Q: What chemical problem does this target surface pose? The target is the DUF6795 domain-containing protein from Teredinibacter turnerae, and the binder is a nanobody.

A: The site is mixed. Strands carry greasy side chains close beside acids and arginines, so a binder must cover oily patches without stranding charges. The structures and the effects of every replacement are computational predictions, not experimental measurements.

Q: These are the sequences, with residues counted straight along each chain rather than by an antibody scheme.

Target: MPKNTFAVDCLYSSISGVIRLNGVAAEGATITRTASKAHVRGDVRDETKTEKEGVFYLPAVFERSILSRVLPMEFAVSQKIIVIYEGNEFDLWLGVKRQREENAEAKGQPLVVECRLEEELNQK

Starting nanobody: EVKLVESGGGLVQPGGSLRLSCAASGSINNFLLMGWYRQTPGKQRDLVADIVLNGPPNYGDSVKGRFTISRDNTKNTVYLQMNSLKPEDTAVYYCYGTTLGLAKYWGQGTQVTVSS

Backbone model:
């Protein structure tokens, strides 16, 4: 289905995942996502909590982009996801999205992560 | 609508093998997680194994090394190869799946009985 006359940039694709600690589902963990553009103050931020199976979902984040596509500007969005579980903070995702299309982070495939909290080197 | 359909259960002697299959029917393209739970009368359902989309399998402690889970993402089908079966593996085995958007589905269950 064609979109409206405005172009849209995907700042962060939708992402699903499973969070575990020592093989056990991490239910009730807080998943916080931040997207930051180099030339814009303020982050786009959202969050969710893991369900019984340790699963979570965050929808894609879009922004209207007609002016940014007609100007000679590079697209770069700093992306971060942290997990907060039982008072500890863990980095789940740190990256820069350089392509405007949804799912470009995973070459057109859905973003899916499996996170084992015991393997995270940071104690947060 | 979407249904999970198990097959492959039955009666087998100790030391034997069975292969369970579970196929998703209906208009569903992607499961984040597919797997198997089992339940004996009077007890809660226990995780047997699950497998994340394009990710690693995860096993319950009592089945590690004996059971192998795999999935065919093009068919939305998950398999459980059960080797070296023991009487304590006797249970109703339930397929389950969680979609990328976290909708959850359970199969009707299939009986596995390990007995002389």
């Amino acid at each position: 289905m064609p979109k409206n006359t405005f172009a849209v940039d995907c700042l962060y694709s939708s992402i699903s995942g499973v969070i575990r600690l020592n093989g056990v589902a991490a239910e009730g963990a807080t998943i916080t996502r931040t997207a930051s553009k180099a030339h814009v103050r303020g982050d786009v931020r959202d969050e969710t909590k893991t369900e019984k199976e340790g699963v979570f979902y965050l929808p894609a984040v879009f922004e209207r982009s007609i002016l940014s596509r007609v100007l000679p500007m590079e697209f770069a969005v700093s992306q971060k996801i942290i997990v907060i579980y039982e008072g500890n903070e863990f980095d789940l995702w740190l990256g820069v999205k350089r392509q405007r299309e949804e799912n470009a982070e995973a070459k057109g495939q859905p973003l899916v992560v499996e996170c084992r909290l015991e393997e995270e080197l940071n104690q947060k | 609508e979407v249904k999970l359909v198990e097959s492959g259960g039955g009666l087998v002697q100790p030391g034997g093998s069975l292969r369970l299959s579970c196929a998703a029917s209906g208009s569903i393209n992607n499961f984040l997680l597919m797997g198997w739970y089992r339940q004996t009368p009077g007890k809660q359902r226990d995780l047997v194994a699950d497998i994340v989309l394009n990710g690693p399998p995860n096993y319950g402690d009592s089945v590690k090394g004996r059971f192998t889970i795999s999935r065919d993402n093009t068919k939305n089908t998950v398999y459980l190869q059960m080797n070296s079966l023991k009487p304590e593996d006797t249970a109703v085995y339930y397929c389950y799946g969680t979609t990328l958007g976290l909708a959850k589905y359970w199969g009707q269950g299939t009986q596995v009985t390990v007995s002389s």

How does the first parent sequence meet that surface?

A: In the model, binder Leu32 lies against target Ser16, Gly17, Val18 and Val55, and binder Leu102 covers target Glu51, Val55, Phe56 and Tyr57. Binder Leu100 bonds through its backbone to target Ser16 and rests on target Pro110. Charges pair at two places: binder Asp50 with target Arg20, and binder Lys104 with target Glu51 and Glu53.

Q: Take a double mutant, p.Leu53Ile with p.Leu102Met. Leu53, in CDR2, touches target Val112; Leu102, in CDR3, covers target Glu51, Val55, Phe56 and Tyr57. What happens?

A: The modelled interface deteriorates badly, and the parent sequence stays. Neither new side chain settles into a placement the model trusts. Both replacements keep the surface greasy, so the contacts don't explain the size of the loss, nor which replacement causes it.

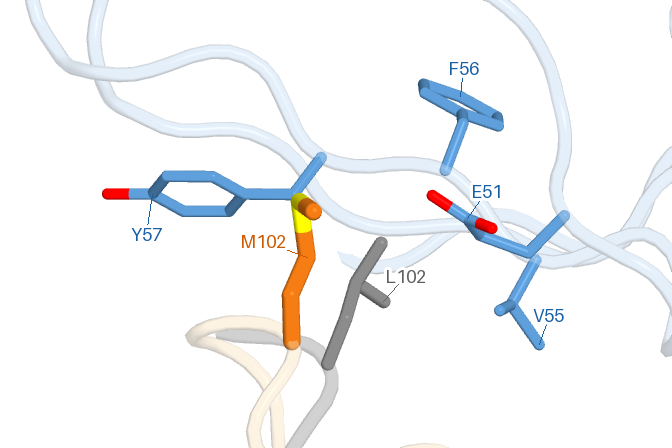
Binder p.Leu102Met near target Glu51, Val55, Phe56 and Tyr57, with the old side chain gray, the new one orange and target residues blue. Each close-up shows one of several predicted models, with close polar atoms joined by dashes; the text counts only contacts that most of the models share.

Q: Next is p.Gly101Met in CDR3. Glycine has no side chain and only grazes target Tyr57. What does methionine do?

A: It is predicted to be helpful, and this mutant becomes the parent sequence. Met101 now lies against target Tyr57. The likely reason is that a long, greasy side chain covers an aromatic ring that glycine leaves largely exposed.

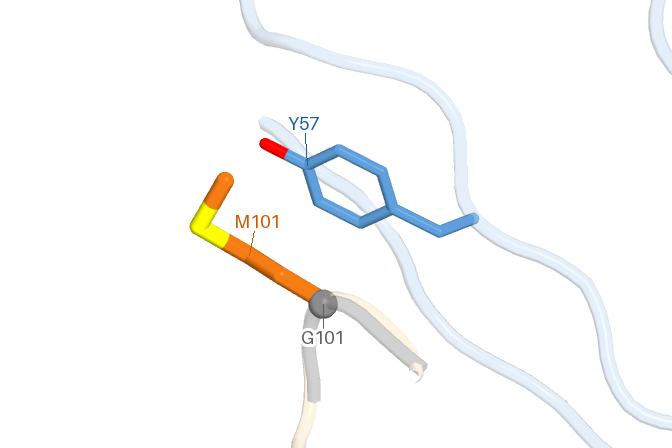
Binder p.Gly101Met beside target Tyr57.

Q: In CDR1, Leu32 nestles against target Ser16, Gly17, Val18 and Val55. How does p.Leu32Ile fare?

A: It is predicted to be harmful, so the parent sequence is kept. Ile32 still meets target Ser16, Gly17 and Val18, but exchanges Val55 for Val112. The two side chains are equally greasy and equal in size, so the difference probably lies in shape.

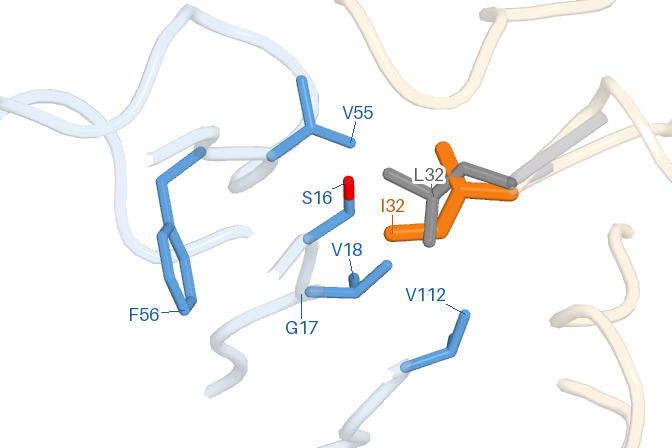
Binder p.Leu32Ile with target Ser16, Gly17, Val18, Val55, Phe56 and Val112.

Q: And p.Leu102Val, a trim of the CDR3 leucine that covers target Glu51, Val55, Phe56 and Tyr57?

A: Predicted to be harmless: the modelled interface is about as good as before, and the parent sequence stays. Val102 keeps target Val55, Phe56 and Tyr57 and gives up Glu51. Presumably the smaller side chain still covers enough of the greasy patch.

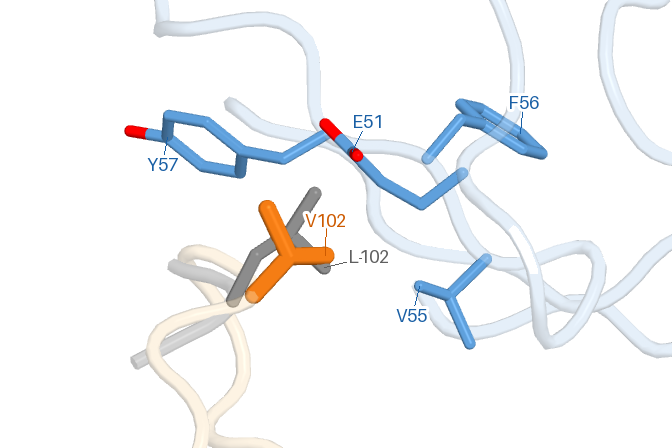
Binder p.Leu102Val with target Glu51, Val55, Phe56 and Tyr57.

Q: Another double mutant combines p.Asp50Asn and p.Leu102Phe. Asp50, in CDR2, forms a salt bridge with target Arg20, while Leu102 has the contacts just described. What is the result?

A: The modelled interface deteriorates severely; the parent sequence stands. Neither Asn50 nor Phe102 has a trustworthy placement. Asparagine carries no charge to pair with target Arg20, which may well contribute, but phenylalanine arrives at the same time and the two effects can't be separated.

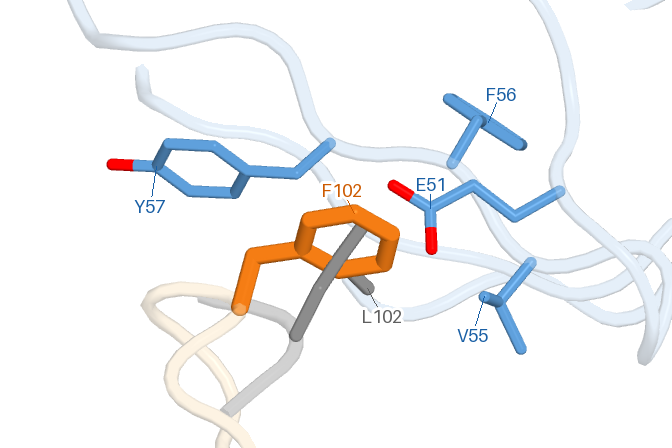
Binder p.Leu102Phe with target Glu51, Val55, Phe56 and Tyr57.

Q: Consider p.Leu100Arg in CDR3. The leucine's backbone hydrogen-bonds to target Ser16, and the residue rests on target Pro110. Does a positive charge fit?

A: Not according to the model, which puts this mutant far behind the parent sequence; the parent is retained. Arg100 still lies on target Pro110, but the backbone bond to Ser16 is gone. A long charged side chain probably sits poorly where an oily one was.

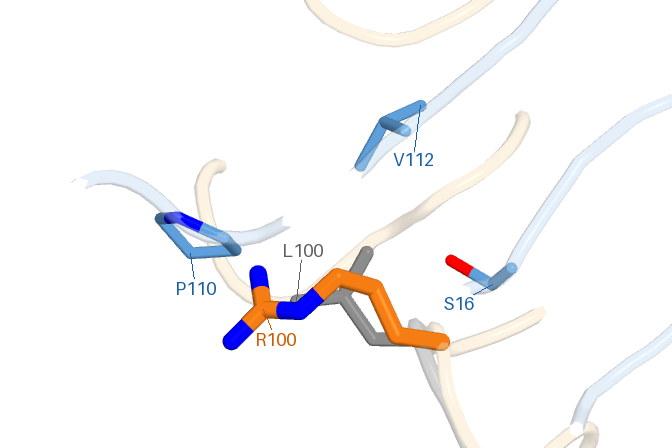
Binder p.Leu100Arg with target Ser16, Pro110 and Val112.

Q: In the current parent sequence, Leu53 of CDR2 makes only slight contact with target Val112. What does p.Leu53Met change?

A: Almost nothing in the overall prediction, so the parent sequence remains. Met53 does lie more firmly against target Val112. One more greasy contact here seems to add little.

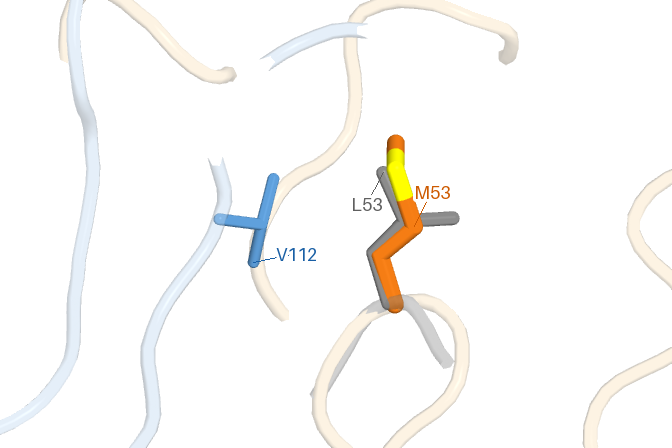
Binder p.Leu53Met beside target Val112.

Q: The next double mutant has p.Asn58Gln and p.Leu100Met. Asn58, in CDR2, lies against target Arg20; Leu100 has its backbone bond to target Ser16 and its contact with Pro110. How does the pair do?

A: The modelled interface deteriorates, and the parent sequence is kept. Gln58 stays on target Arg20 and gains a hydrogen bond to it. Met100 keeps the backbone bond to target Ser16, but its packing moves from Pro110 to Ser16 and Val112. The added bond evidently doesn't compensate, and the contacts don't show which replacement costs more.

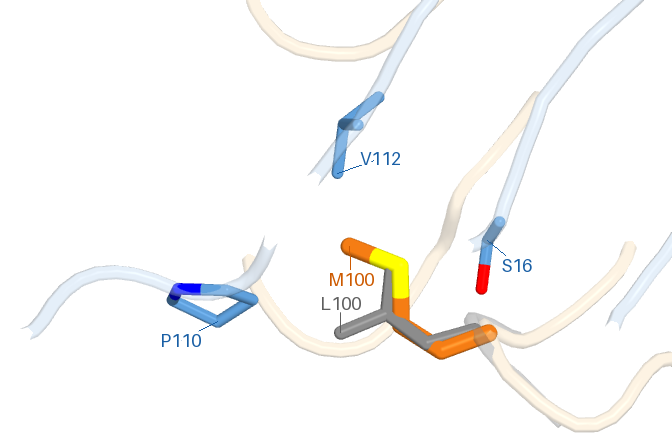
Binder p.Leu100Met with target Ser16, Pro110 and Val112.

Q: Returning to Leu53 and its slight touch on target Val112, what about an aromatic ring, p.Leu53Phe?

A: Predicted to be harmless, with no real change, so the parent sequence holds. Phe53 packs against target Val112 more fully than leucine does. As with methionine, greater contact at this spot brings no clear predicted benefit.

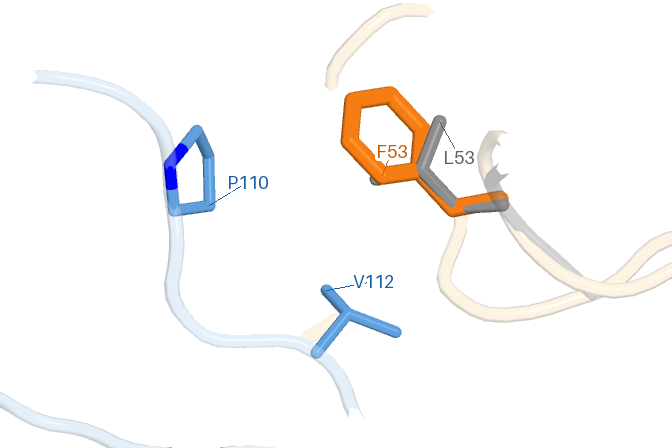
Binder p.Leu53Phe with target Pro110 and Val112.

Q: What if Asn58, which lies against target Arg20, gets a ring instead: p.Asn58Phe?

A: That is predicted to be strongly harmful, and the parent sequence stays. The model finds no placement for Phe58 that it trusts. A large, greasy ring is probably a poor substitute for a small polar side chain beside an arginine.

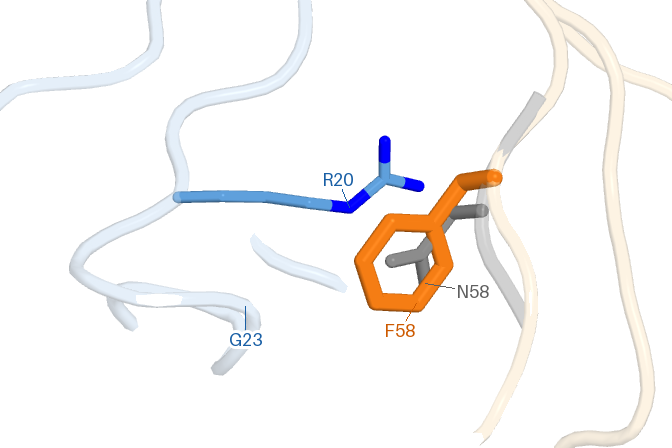
Binder p.Asn58Phe with target Arg20 and Gly23.

Q: And p.Leu100Lys, at the CDR3 position whose backbone bonds to target Ser16 and which rests on target Pro110?

A: The modelled interface falls far below that of the parent sequence, which is retained. Lys100 has no reliable placement, so its contacts can't be read. As with arginine, a positive charge in place of a greasy side chain is the likely trouble.

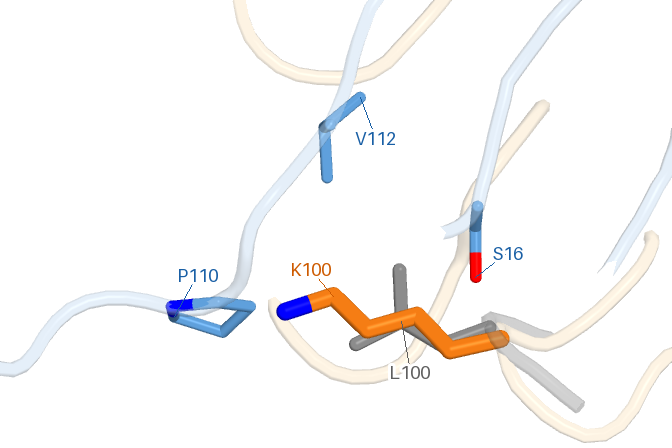
Binder p.Leu100Lys, laid onto the earlier design's pose, with target Ser16, Pro110 and Val112.

Q: Now a polar side chain in the middle of CDR3's greasy contact: p.Leu102Asn. Leucine there covers target Glu51, Val55, Phe56 and Tyr57. What follows?

A: Little changes. The replacement is predicted to be harmless, and the parent sequence stays. Asn102 keeps target Glu51, Val55 and Phe56 but loses Tyr57. This position apparently doesn't depend on greasiness alone, since a polar side chain of similar size retains most of the contact.

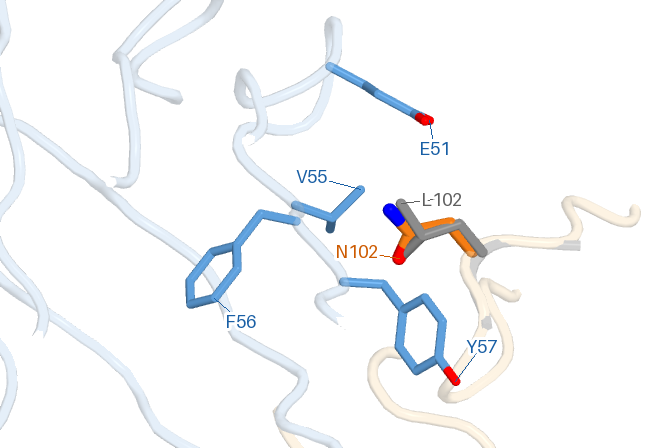
Binder p.Leu102Asn with target Glu51, Val55, Phe56 and Tyr57.

Q: Does p.Asn58Trp, the largest ring available, suit the place beside target Arg20?

A: It is predicted to be very harmful, and the parent sequence is unchanged. Trp58 has no dependable placement either. Bulk is the plausible common fault of both aromatic replacements at this position.

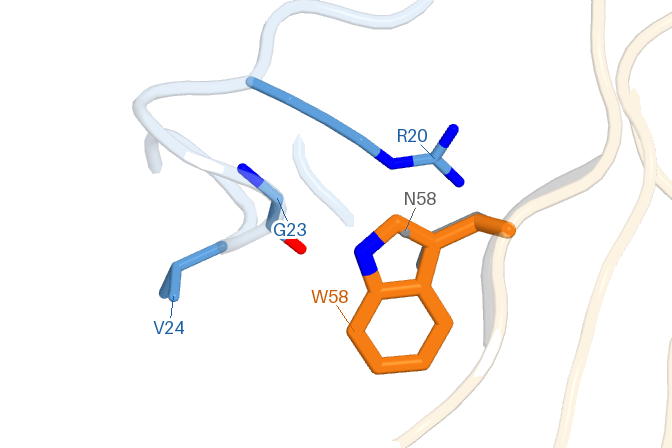
Binder p.Asn58Trp, laid onto the earlier design's pose, with target Arg20, Gly23 and Val24.

Q: Suppose Leu100 stays greasy but becomes shorter, p.Leu100Val. The leucine holds target Ser16 through its backbone and rests on target Pro110. Is that enough?

A: No; the modelled interface deteriorates greatly, so the parent sequence is kept. Val100 only brushes target Ser16 and Tyr57, with both the backbone bond and the Pro110 contact missing. Valine is uncharged, so here the shorter side chain is the likelier problem.

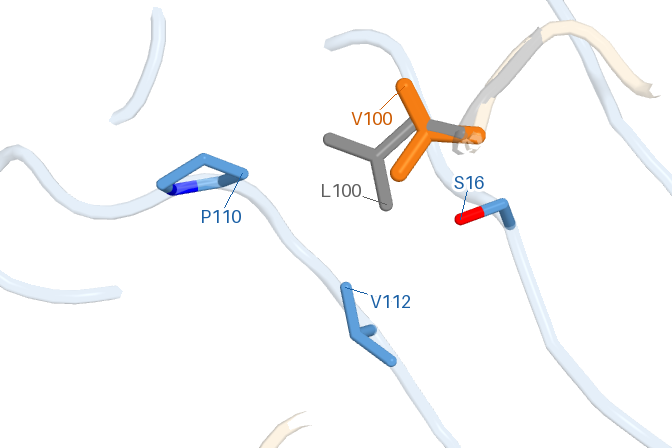
Binder p.Leu100Val with target Ser16, Pro110 and Val112.

Q: At Leu32 in CDR1, which lies on target Ser16, Gly17, Val18 and Val55, what does p.Leu32Tyr do?

A: It is predicted to be highly harmful, and the parent sequence remains. Tyr32 has no placement the model trusts. Tyrosine is larger and carries a polar hydroxyl, so it probably fits badly where leucine lies snugly.

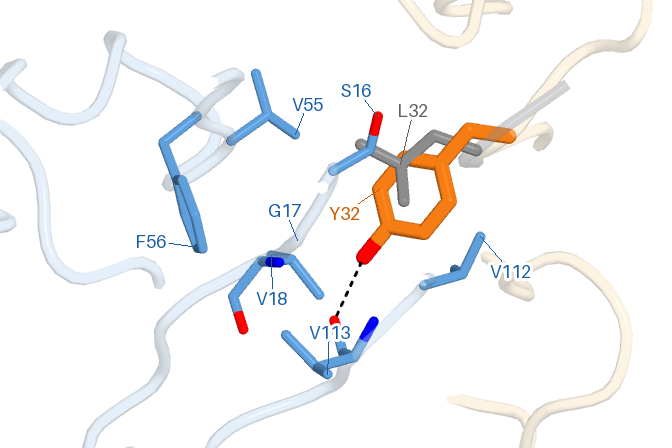
Binder p.Leu32Tyr with target Ser16, Gly17, Val18, Val55, Phe56, Val112 and Val113.

Q: In CDR2, Pro56 rests against target Glu114. How does p.Pro56Ser compare?

A: The modelled interface improves, and this mutant becomes the new parent sequence. Ser56 hydrogen-bonds to target Glu114 and Arg116. Nearby, binder Asn58 gains a hydrogen bond to the backbone of target Gly23, while binder Val52 loses its contact with Glu114. A small hydroxyl probably answers these charged residues better than proline's greasy ring.

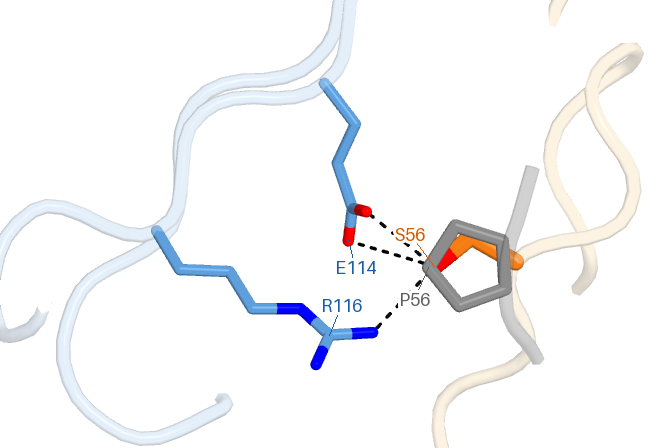
Binder p.Pro56Ser with target Glu114 and Arg116.

Q: What if Met101, which covers target Tyr57, goes back to glycine in this newer background, p.Met101Gly?

A: It is predicted to be harmful, and the parent sequence keeps its methionine. Gly101 barely reaches target Tyr57. This agrees with the earlier replacement in the opposite direction: a side chain over that ring appears worthwhile.

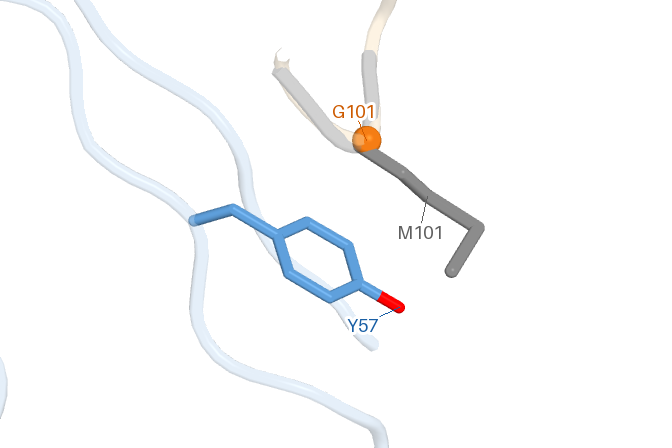
Binder p.Met101Gly beside target Tyr57.

Q: One more double mutant: p.Asn30Asp in CDR1 and p.Thr98Ile in CDR3. Asn30 has no steady contact with the target, and Thr98 only skims target Val55. What do they do together?

A: Together they are predicted to be helpful, and the mutant becomes the parent sequence. Ile98 now packs against target Glu53 and Val55, whereas Asp30 still has no steady contact. Greater greasy cover over Val55 is a plausible reason, but the pair was never split, so Asp30 may contribute too.

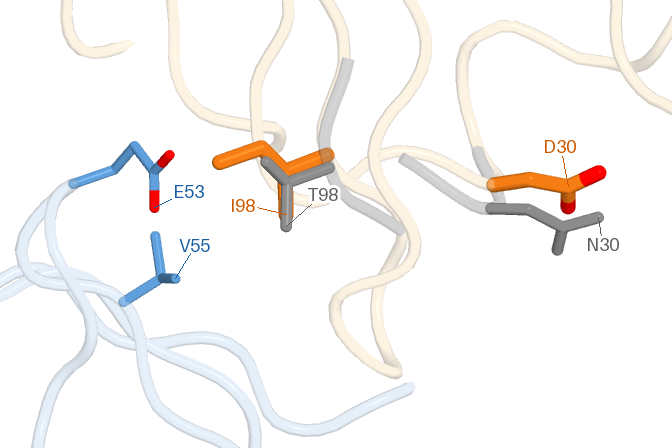
Binder p.Thr98Ile and p.Asn30Asp, with target Glu53 and Val55.

Q: Which design stands at the end?

A: This last parent sequence is the best overall, predicted to be far better than the start. It carries p.Gly101Met, p.Pro56Ser, p.Asn30Asp and p.Thr98Ile.

Final nanobody: EVKLVESGGGLVQPGGSLRLSCAASGSINDFLLMGWYRQTPGKQRDLVADIVLNGSPNYGDSVKGRFTISRDNTKNTVYLQMNSLKPEDTAVYYCYGITLMLAKYWGQGTQVTVSS

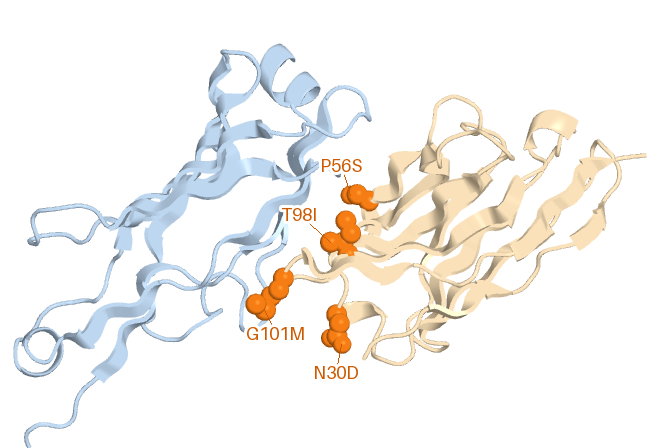
The whole final complex, with the target pale blue, the binder pale orange and the side chains that differ from the start shown as orange spheres.

Q: So what does this target want from a binder?

A: The predictions favor a close greasy fit, framed by well-placed polar and charged groups. Leucine is the best choice tried at 32, against target Ser16, Gly17, Val18 and Val55. At 100 they favor leucine again, and disfavor positive charge or a shorter side chain; methionine was tried only alongside another replacement. Position 101 should carry a side chain, such as methionine, over target Tyr57.

Near the charges, position 56 favors a small hydroxyl facing target Glu114, and position 58 a compact polar side chain near target Arg20 and Gly23, not a bulky ring. Keeping Asp50 opposite target Arg20 and Lys104 opposite target Glu51 and Glu53 is sensible on charge grounds, though Asp50 was changed only in a pair and Lys104 never.

Other positions are more forgiving. Position 102 accepts valine or asparagine, and 53 accepts methionine or phenylalanine, all without clear predicted gain; the losses seen with methionine or phenylalanine at 102, or isoleucine at 53, came only in pairs. Isoleucine at 98 looks promising over target Val55, but its share of the benefit remains unsettled.